Client: The target is an integrase from Micrococcaceae: MNSKLNIVVRVDLDHSKAKVIATGHITIHSVNALYVVAKRANSLRGGLDLELDVSSAWVDEEALEMLRAASETRHLPAKIDPEQAPCTISVLADRRHPRHTAGRLAA

The starting minibinder is: SLALIRDLARWFRDMLQEIMDVLARSRGVPPRRRERYRWRYRRPSGEEIEVVVGPIEVEEDEDGIITLTAPLRARGITISLYAELPPPEADDN

Predicted starting complex, target first:
Amino acid sequence: MNSKLNIVVRVDLDHSKAKVIATGHITIHSVNALYVVAKRANSLRGGLDLELDVSSAWVDEEALEMLRAASETRHLPAKIDPEQAPCTISVLADRRHPRHTAGRLAA
Amino acid sequence: SLALIRDLARWFRDMLQEIMDVLARSRGVPPRRRERYRWRYRRPSGEEIEVVVGPIEVEEDEDGIITLTAPLRARGITISLYAELPPPEADDN
Repeated sequence: MNSKLNIVVRVDLDHSKAKVIATGHITIHSVNALYVVAKRANSLRGGLDLELDVSSAWVDEEALEMLRAASETRHLPAKIDPEQAPCTISVLADRRHPRHTAGRLAA
Repeated sequence: SLALIRDLARWFRDMLQEIMDVLARSRGVPPRRRERYRWRYRRPSGEEIEVVVGPIEVEEDEDGIITLTAPLRARGITISLYAELPPPEADDN
């Protein structure tokens, strides 16, 4: 199956923000394109607030976990960003995924 | 200014090139050589300026928002990259 990925980058230099909007299919391979976009946007002004909007994309579960980990650690993968520059990343994703926390009861 | 726009077009080109390299690496294929790109910049007046940087289209709207657009096709993946910049804050300087 061919992977298709559409990326729109909106940079707001005055407010130190960048919005990255992805549509299509995000896999463990193509997610690296999003990481490069994020790294390059962050290097433009150093410390831009990044929003990765993948809510209109089909995101493989492993790729979504990787994106959320980058948000939680405030770093991109070392293979993409060896400098490990801190970046503020929020991930906006489709909440229709069945693996949501409500389906994982321990108590 | 044209100098800022040129710098942003180069930043965008370098981003495109790195995406190509990273996607090639993740699929185990050699990265492609760097390509020259031709781009057109459109002012709100309708004036177009063509600069040899690549197939990057640069457009400025009436509010001063600058958009950069380039289609990119690599390794079975089609990427359309679009960047939008805010208008500068109005100042006496």

Consultant: All the structures and binding effects we discuss are computed predictions, not measurements.

Client: The binder's Thr78, in strand 5, forms a backbone hydrogen bond with the target's Leu5. How does Thr78Pro compare with the starting design?

Consultant: It probably underperforms. Pro78 makes no stable contact, the binder shifts, and its Ser80 stops pairing with the target's Ile7. Proline lacks an amide hydrogen and fits strands poorly, which likely disrupts the pairing.

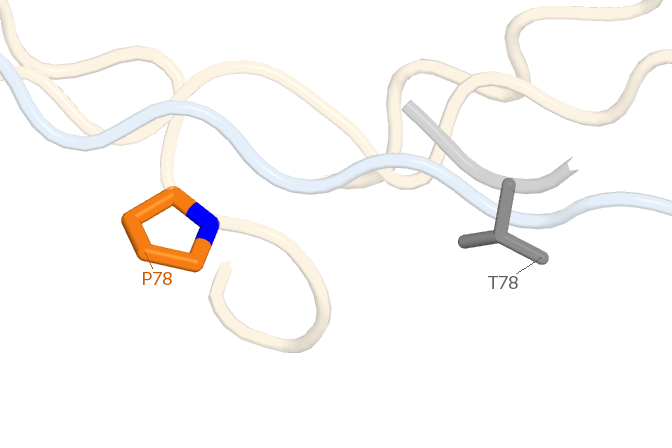
Thr78Pro, with the old binder overlaid on the new pose, old side chain gray, new one orange, and no target residues (blue in other close-ups) within range. The close-ups each come from a single predicted structure, whose polar contacts are dashed; a bond that most other predictions lack is treated as absent in the text.

Client: Would you expect Ala83Ser to loosen the binder's hold? Ala83, also in strand 5, has no lasting contact with the target.

Consultant: No, the predicted hold is about unchanged. Serine finds no partner either, which may explain the tolerance, although the pose shifts. The starting design remains the reference.

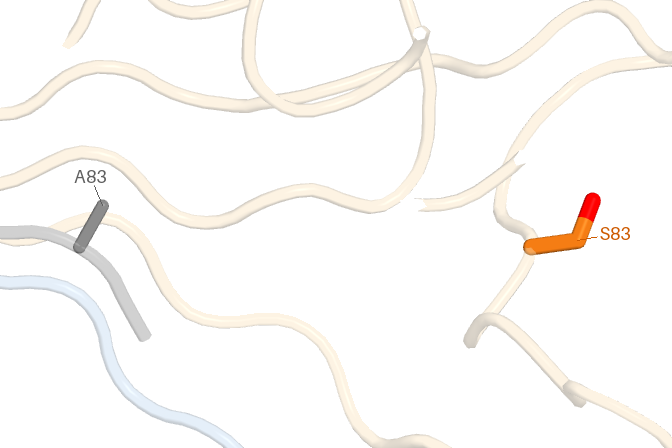
Ala83Ser, with the old binder overlaid on the new pose and no target residue nearby.

Client: In helix 1, Trp11 rests against the target's Arg40, Ala41 and Leu44 and hydrogen-bonds to Arg40's backbone, while Arg25 has no partner. In strand 5, Glu84 salt-bridges to the target's Arg10 and pairs with its Val11. Before I order Trp11Asn/Arg25Tyr/Glu84Tyr, does it hurt binding?

Consultant: Yes, predicted binding suffers badly, and the binder can't be placed reliably. Losing a large aromatic group and a charge pair could explain that, but no single mutation can be blamed.

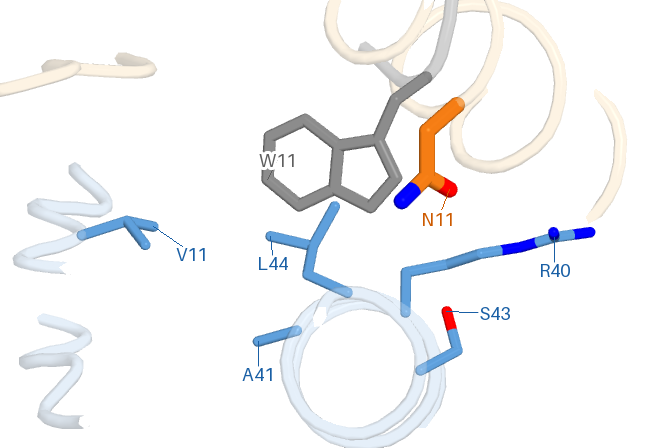
Trp11Asn, with the target's Val11, Arg40, Ala41, Ser43 and Leu44.

Client: Glu18, in helix 1, lies against the target's Val36 and salt-bridges to its Lys39 and Arg40. What does Glu18Leu do to affinity?

Consultant: It sharply reduces predicted affinity, leaving no trustworthy pose. Leucine could offer hydrophobic contact but cannot balance those positive charges, so the carboxylate appears important.

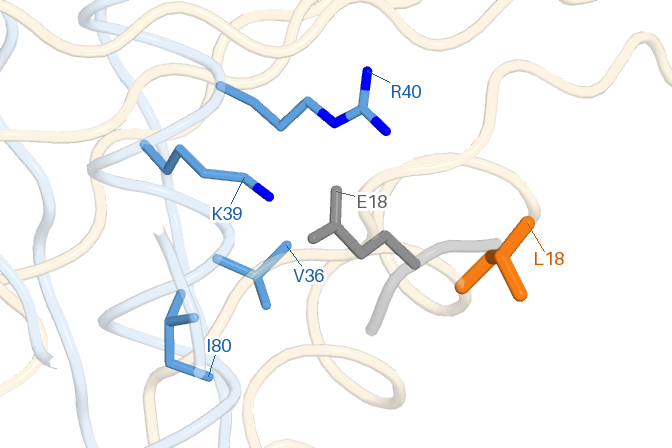
Glu18Leu overlaid on the earlier pose, with the target's Val36, Lys39, Arg40 and Ile80.

Client: Evaluate Asp7Arg/Leu85Ile/Pro86Ile against the start. Asp7, in helix 1, has no stable contact; in strand 5, Leu85 touches the target's Leu13 and Pro86 grazes its Asp14.

Consultant: It probably outperforms the start, becoming the best design so far. Arg7 hydrogen-bonds to the backbone of the target's Leu44. Ile85 nestles against the target's Val11 and Leu13, while Ile86 pairs with their backbones and touches its Asp12. Replacing proline plausibly extends the strand pairing, though this design doesn't separate the mutations.

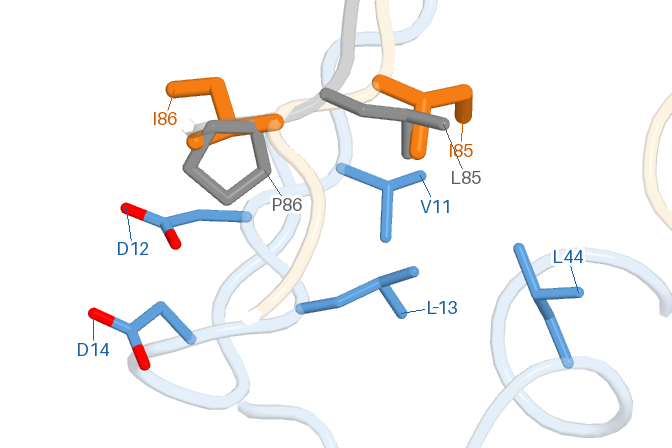
Leu85Ile and Pro86Ile, with the target's Val11, Asp12, Leu13, Asp14 and Leu44.

Client: On that new design, would Arg7Glu loosen the hold, given arginine's bond to the target's Leu44?

Consultant: No, the modelled hold is much the same. Glu7 loses that bond, suggesting it contributes little and that the earlier gain came mainly from the strand mutations. Arg7 stays.

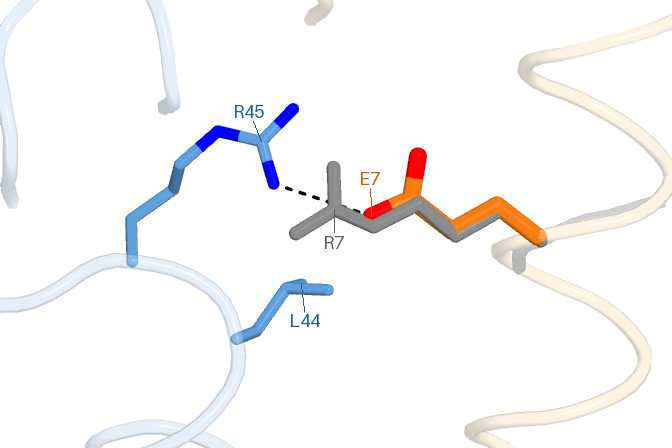
Arg7Glu, with the target's Leu44 and Arg45.

Client: Arg27, in helix 1, makes no persistent target contact. Before Arg27Leu goes on the order sheet, does it hurt binding?

Consultant: No, it's actually predicted to help, and it is carried forward. Leu27 settles against the target's His29, as does the binder's Ser26. A nonpolar side chain probably suits the face of that ring better than a flexible, charged one.

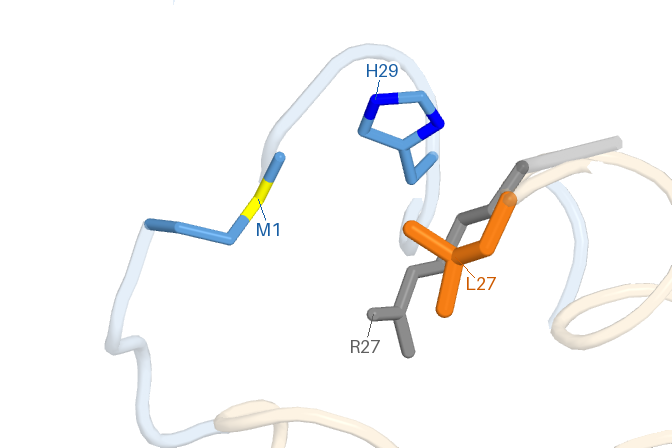
Arg27Leu, with the target's Met1 and His29.

Client: The binder's Ile85 sits against the target's Val11 and Leu13. What does Ile85Lys do to affinity?

Consultant: It reduces the computed affinity. Lys85 keeps only the Leu13 contact, and backbone bonds disappear at both ends of the pairing, to the target's Ser3 and Leu13. This hydrophobic patch likely accommodates a charge poorly.

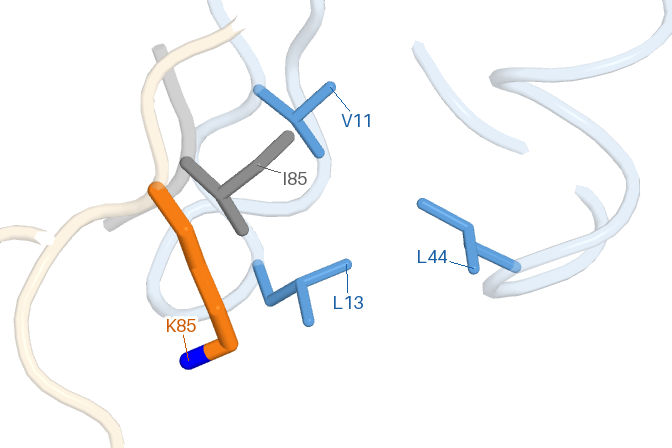
Ile85Lys, with the target's Val11, Leu13 and Leu44.

Client: Tyr82, in strand 5, pairs with the backbones of the target's Ile7 and Val9 and touches its Val8. How does Tyr82Thr compare with the best design so far?

Consultant: It probably does better, so Thr82 is kept. The contacts are the same and don't explain the gain. One possibility is that threonine, branched at its beta carbon, steadies the strand conformation.

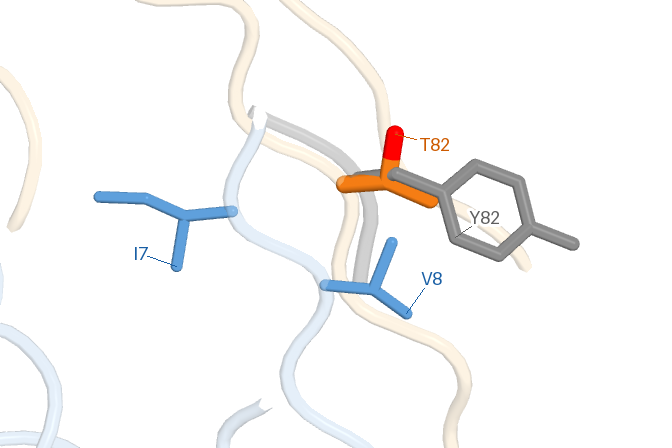
Tyr82Thr, with the target's Ile7 and Val8.

Client: Ile65, in strand 4, doesn't engage the target. Would you expect Ile65Thr to weaken the grip?

Consultant: No, the expected grip is about the same. Thr65 also stays off the interface, presumably why its polarity matters little. Ile65 stays.

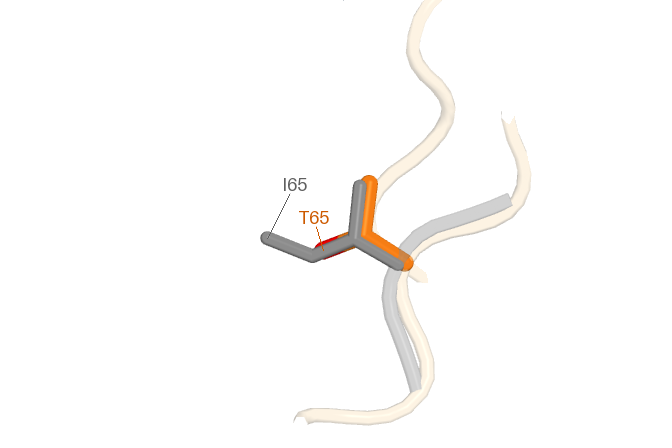
Ile65Thr, with no target residue close enough to show.

Client: Ile49, in strand 2, also lacks a target partner. Before I order Ile49Glu, does it hurt binding?

Consultant: No, it's predicted to be essentially neutral, and it isn't adopted. Glu49 makes no lasting contact, and small packing changes elsewhere seem to have little net effect.

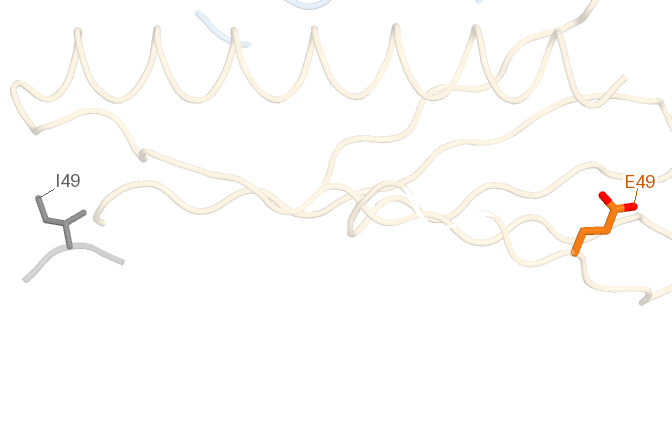
Ile49Glu, with the old binder overlaid on the new pose and no target residue nearby.

Client: The binder's Ser26 touches and hydrogen-bonds to the target's His29. Gly76, in a loop, pairs with the target's Ser3, and Leu81, in strand 5, meets its Ile7. What does Ser26Gln/Gly76Ser/Leu81Phe do to affinity?

Consultant: It lowers predicted affinity. Ser76 and Phe81 keep the old contacts and add the target's Asn2 and Val37, respectively, but Gln26 touches His29 without hydrogen bonding. That loss may outweigh the added packing, although the mutations' effects can't be separated.

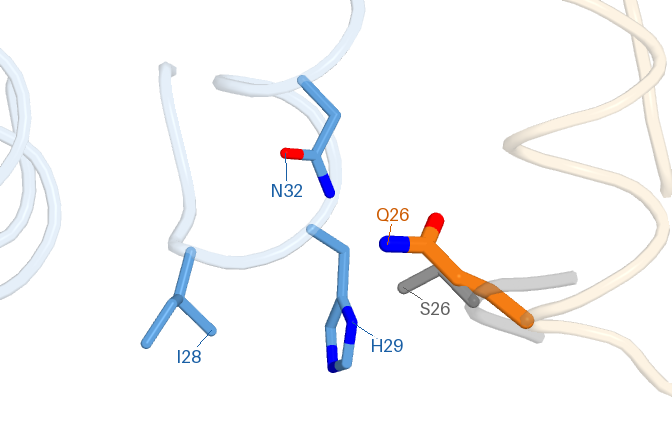
Ser26Gln, with the target's Ile28, His29 and Asn32.

Client: Evaluate Glu47Ala against the best design so far. Glu47 is in strand 2, without a stable target contact.

Consultant: It probably matches the reference, so Glu47 stays. Alanine makes no contact either, suggesting that this charge has little role at the interface.

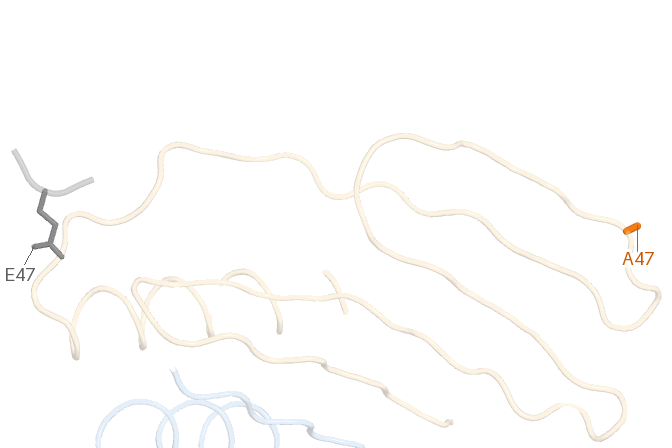
Glu47Ala, with the old binder overlaid on the new pose and no target residue in range.

Client: Would Glu18Met/Leu27Ala/Pro87Ala loosen the hold? Glu18 bridges to the target's Lys39 and Arg40, Leu27 leans on its His29, and Pro87, in a loop, brushes its Leu13 and Asp14.

Consultant: Yes, the modelled hold loosens. Met18 lies against the target's Val36, Lys39 and Arg40 without salt bridges, Ala27 no longer reaches His29, and Ala87 remains peripheral. The first two losses fit the earlier single mutations, though their shares here are unknown.

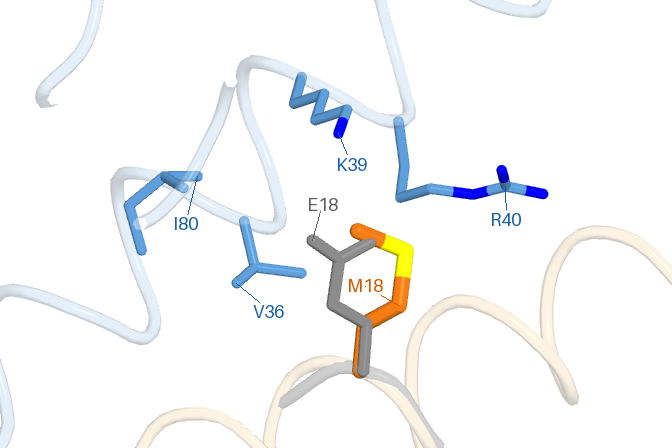
Glu18Met, with the target's Val36, Lys39, Arg40 and Ile80.

Client: Before I order Glu18Trp/Ile79Trp/Glu84Trp, does it hurt binding? Glu18 has those same salt bridges. In strand 5, Ile79 touches the target's Ile7, while Glu84 bridges to its Arg10, touches its Val8 and pairs with its Val9 and Val11.

Consultant: Yes, predicted binding suffers greatly. Trp18 additionally reaches the target's Ile80, Trp79 adds its Leu5, Ser30 and Ala33, and Trp84 keeps the backbone pairing. But both glutamates' salt bridges vanish, as does pairing with the target's Ser3. Extra bulk apparently can't compensate, even with a new bridge from the binder's Asp14 to the target's Arg40. Any of the mutations could contribute.

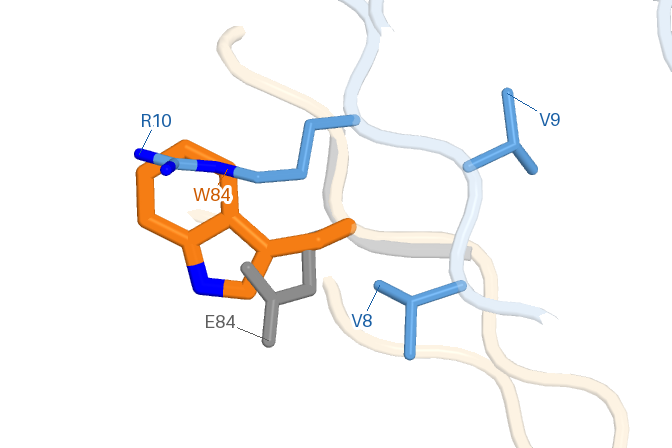
Glu84Trp, with the target's Val8, Val9 and Arg10.

Client: Val22, in helix 1, rests on the target's Asn32 and Val36. What does Val22Thr do to affinity?

Consultant: It leaves predicted affinity about where it was. Thr22 keeps the Asn32 contact and loses Val36; its similar shape may suffice at this partly polar spot. Val22 stays.

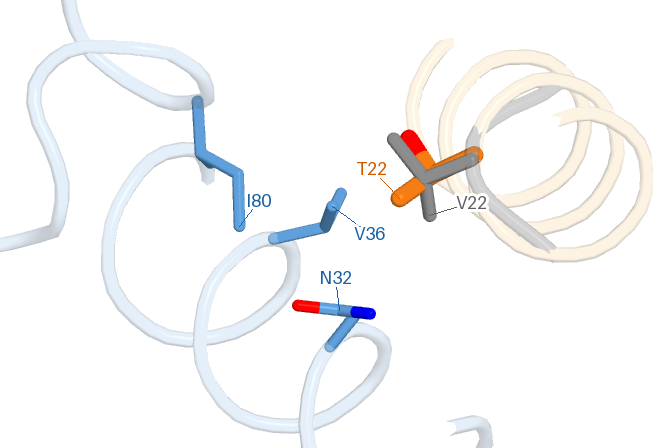
Val22Thr, with the target's Asn32, Val36 and Ile80.

Client: Which design ranks highest overall?

Consultant: The one carrying Asp7Arg/Arg27Leu/Tyr82Thr/Leu85Ile/Pro86Ile, predicted to bind far better than the start: SLALIRRLARWFRDMLQEIMDVLARSLGVPPRRRERYRWRYRRPSGEEIEVVVGPIEVEEDEDGIITLTAPLRARGITISLTAEIIPPEADDN

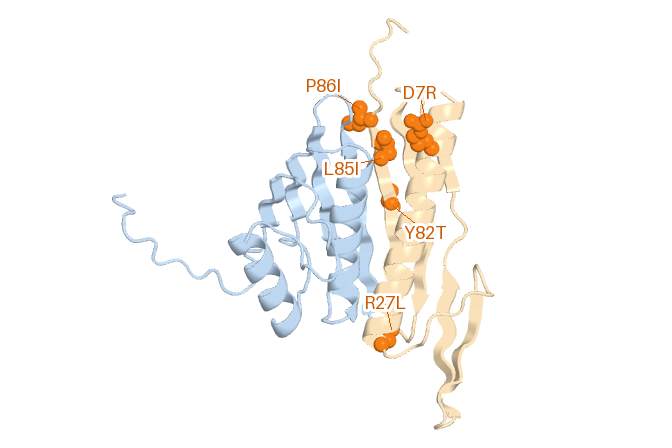
The whole final complex, with the target pale blue, the binder pale orange, and side chains that differ from the start as orange spheres.

Client: So what does this target want from a binder?

Consultant: The predictions favor an uninterrupted strand, with binder positions 76 to 86 pairing along the target's backbone from Ser3 to Leu13. They prefer threonine to tyrosine at 82 and favor the isoleucine pair at 85 and 86. Glutamate at 84 complements the target's Arg10, though its contribution is never isolated.

On helix 1, the clearest preference is glutamate at 18, facing the target's Lys39 and Arg40. The favored design also sets aromatic Trp11 against the target's Arg40 and Leu44, and nonpolar Met15 and Ile19 along the same target helix. Small, hydrogen-bonding Ser26 and hydrophobic Leu27 meet the target's His29.

The predictions argue against proline within the pairing strand, lysine at 85, and trading salt bridges for hydrophobic bulk. The single mutations at binder positions 7, 22, 47, 49, 65 and 83 make little computed difference.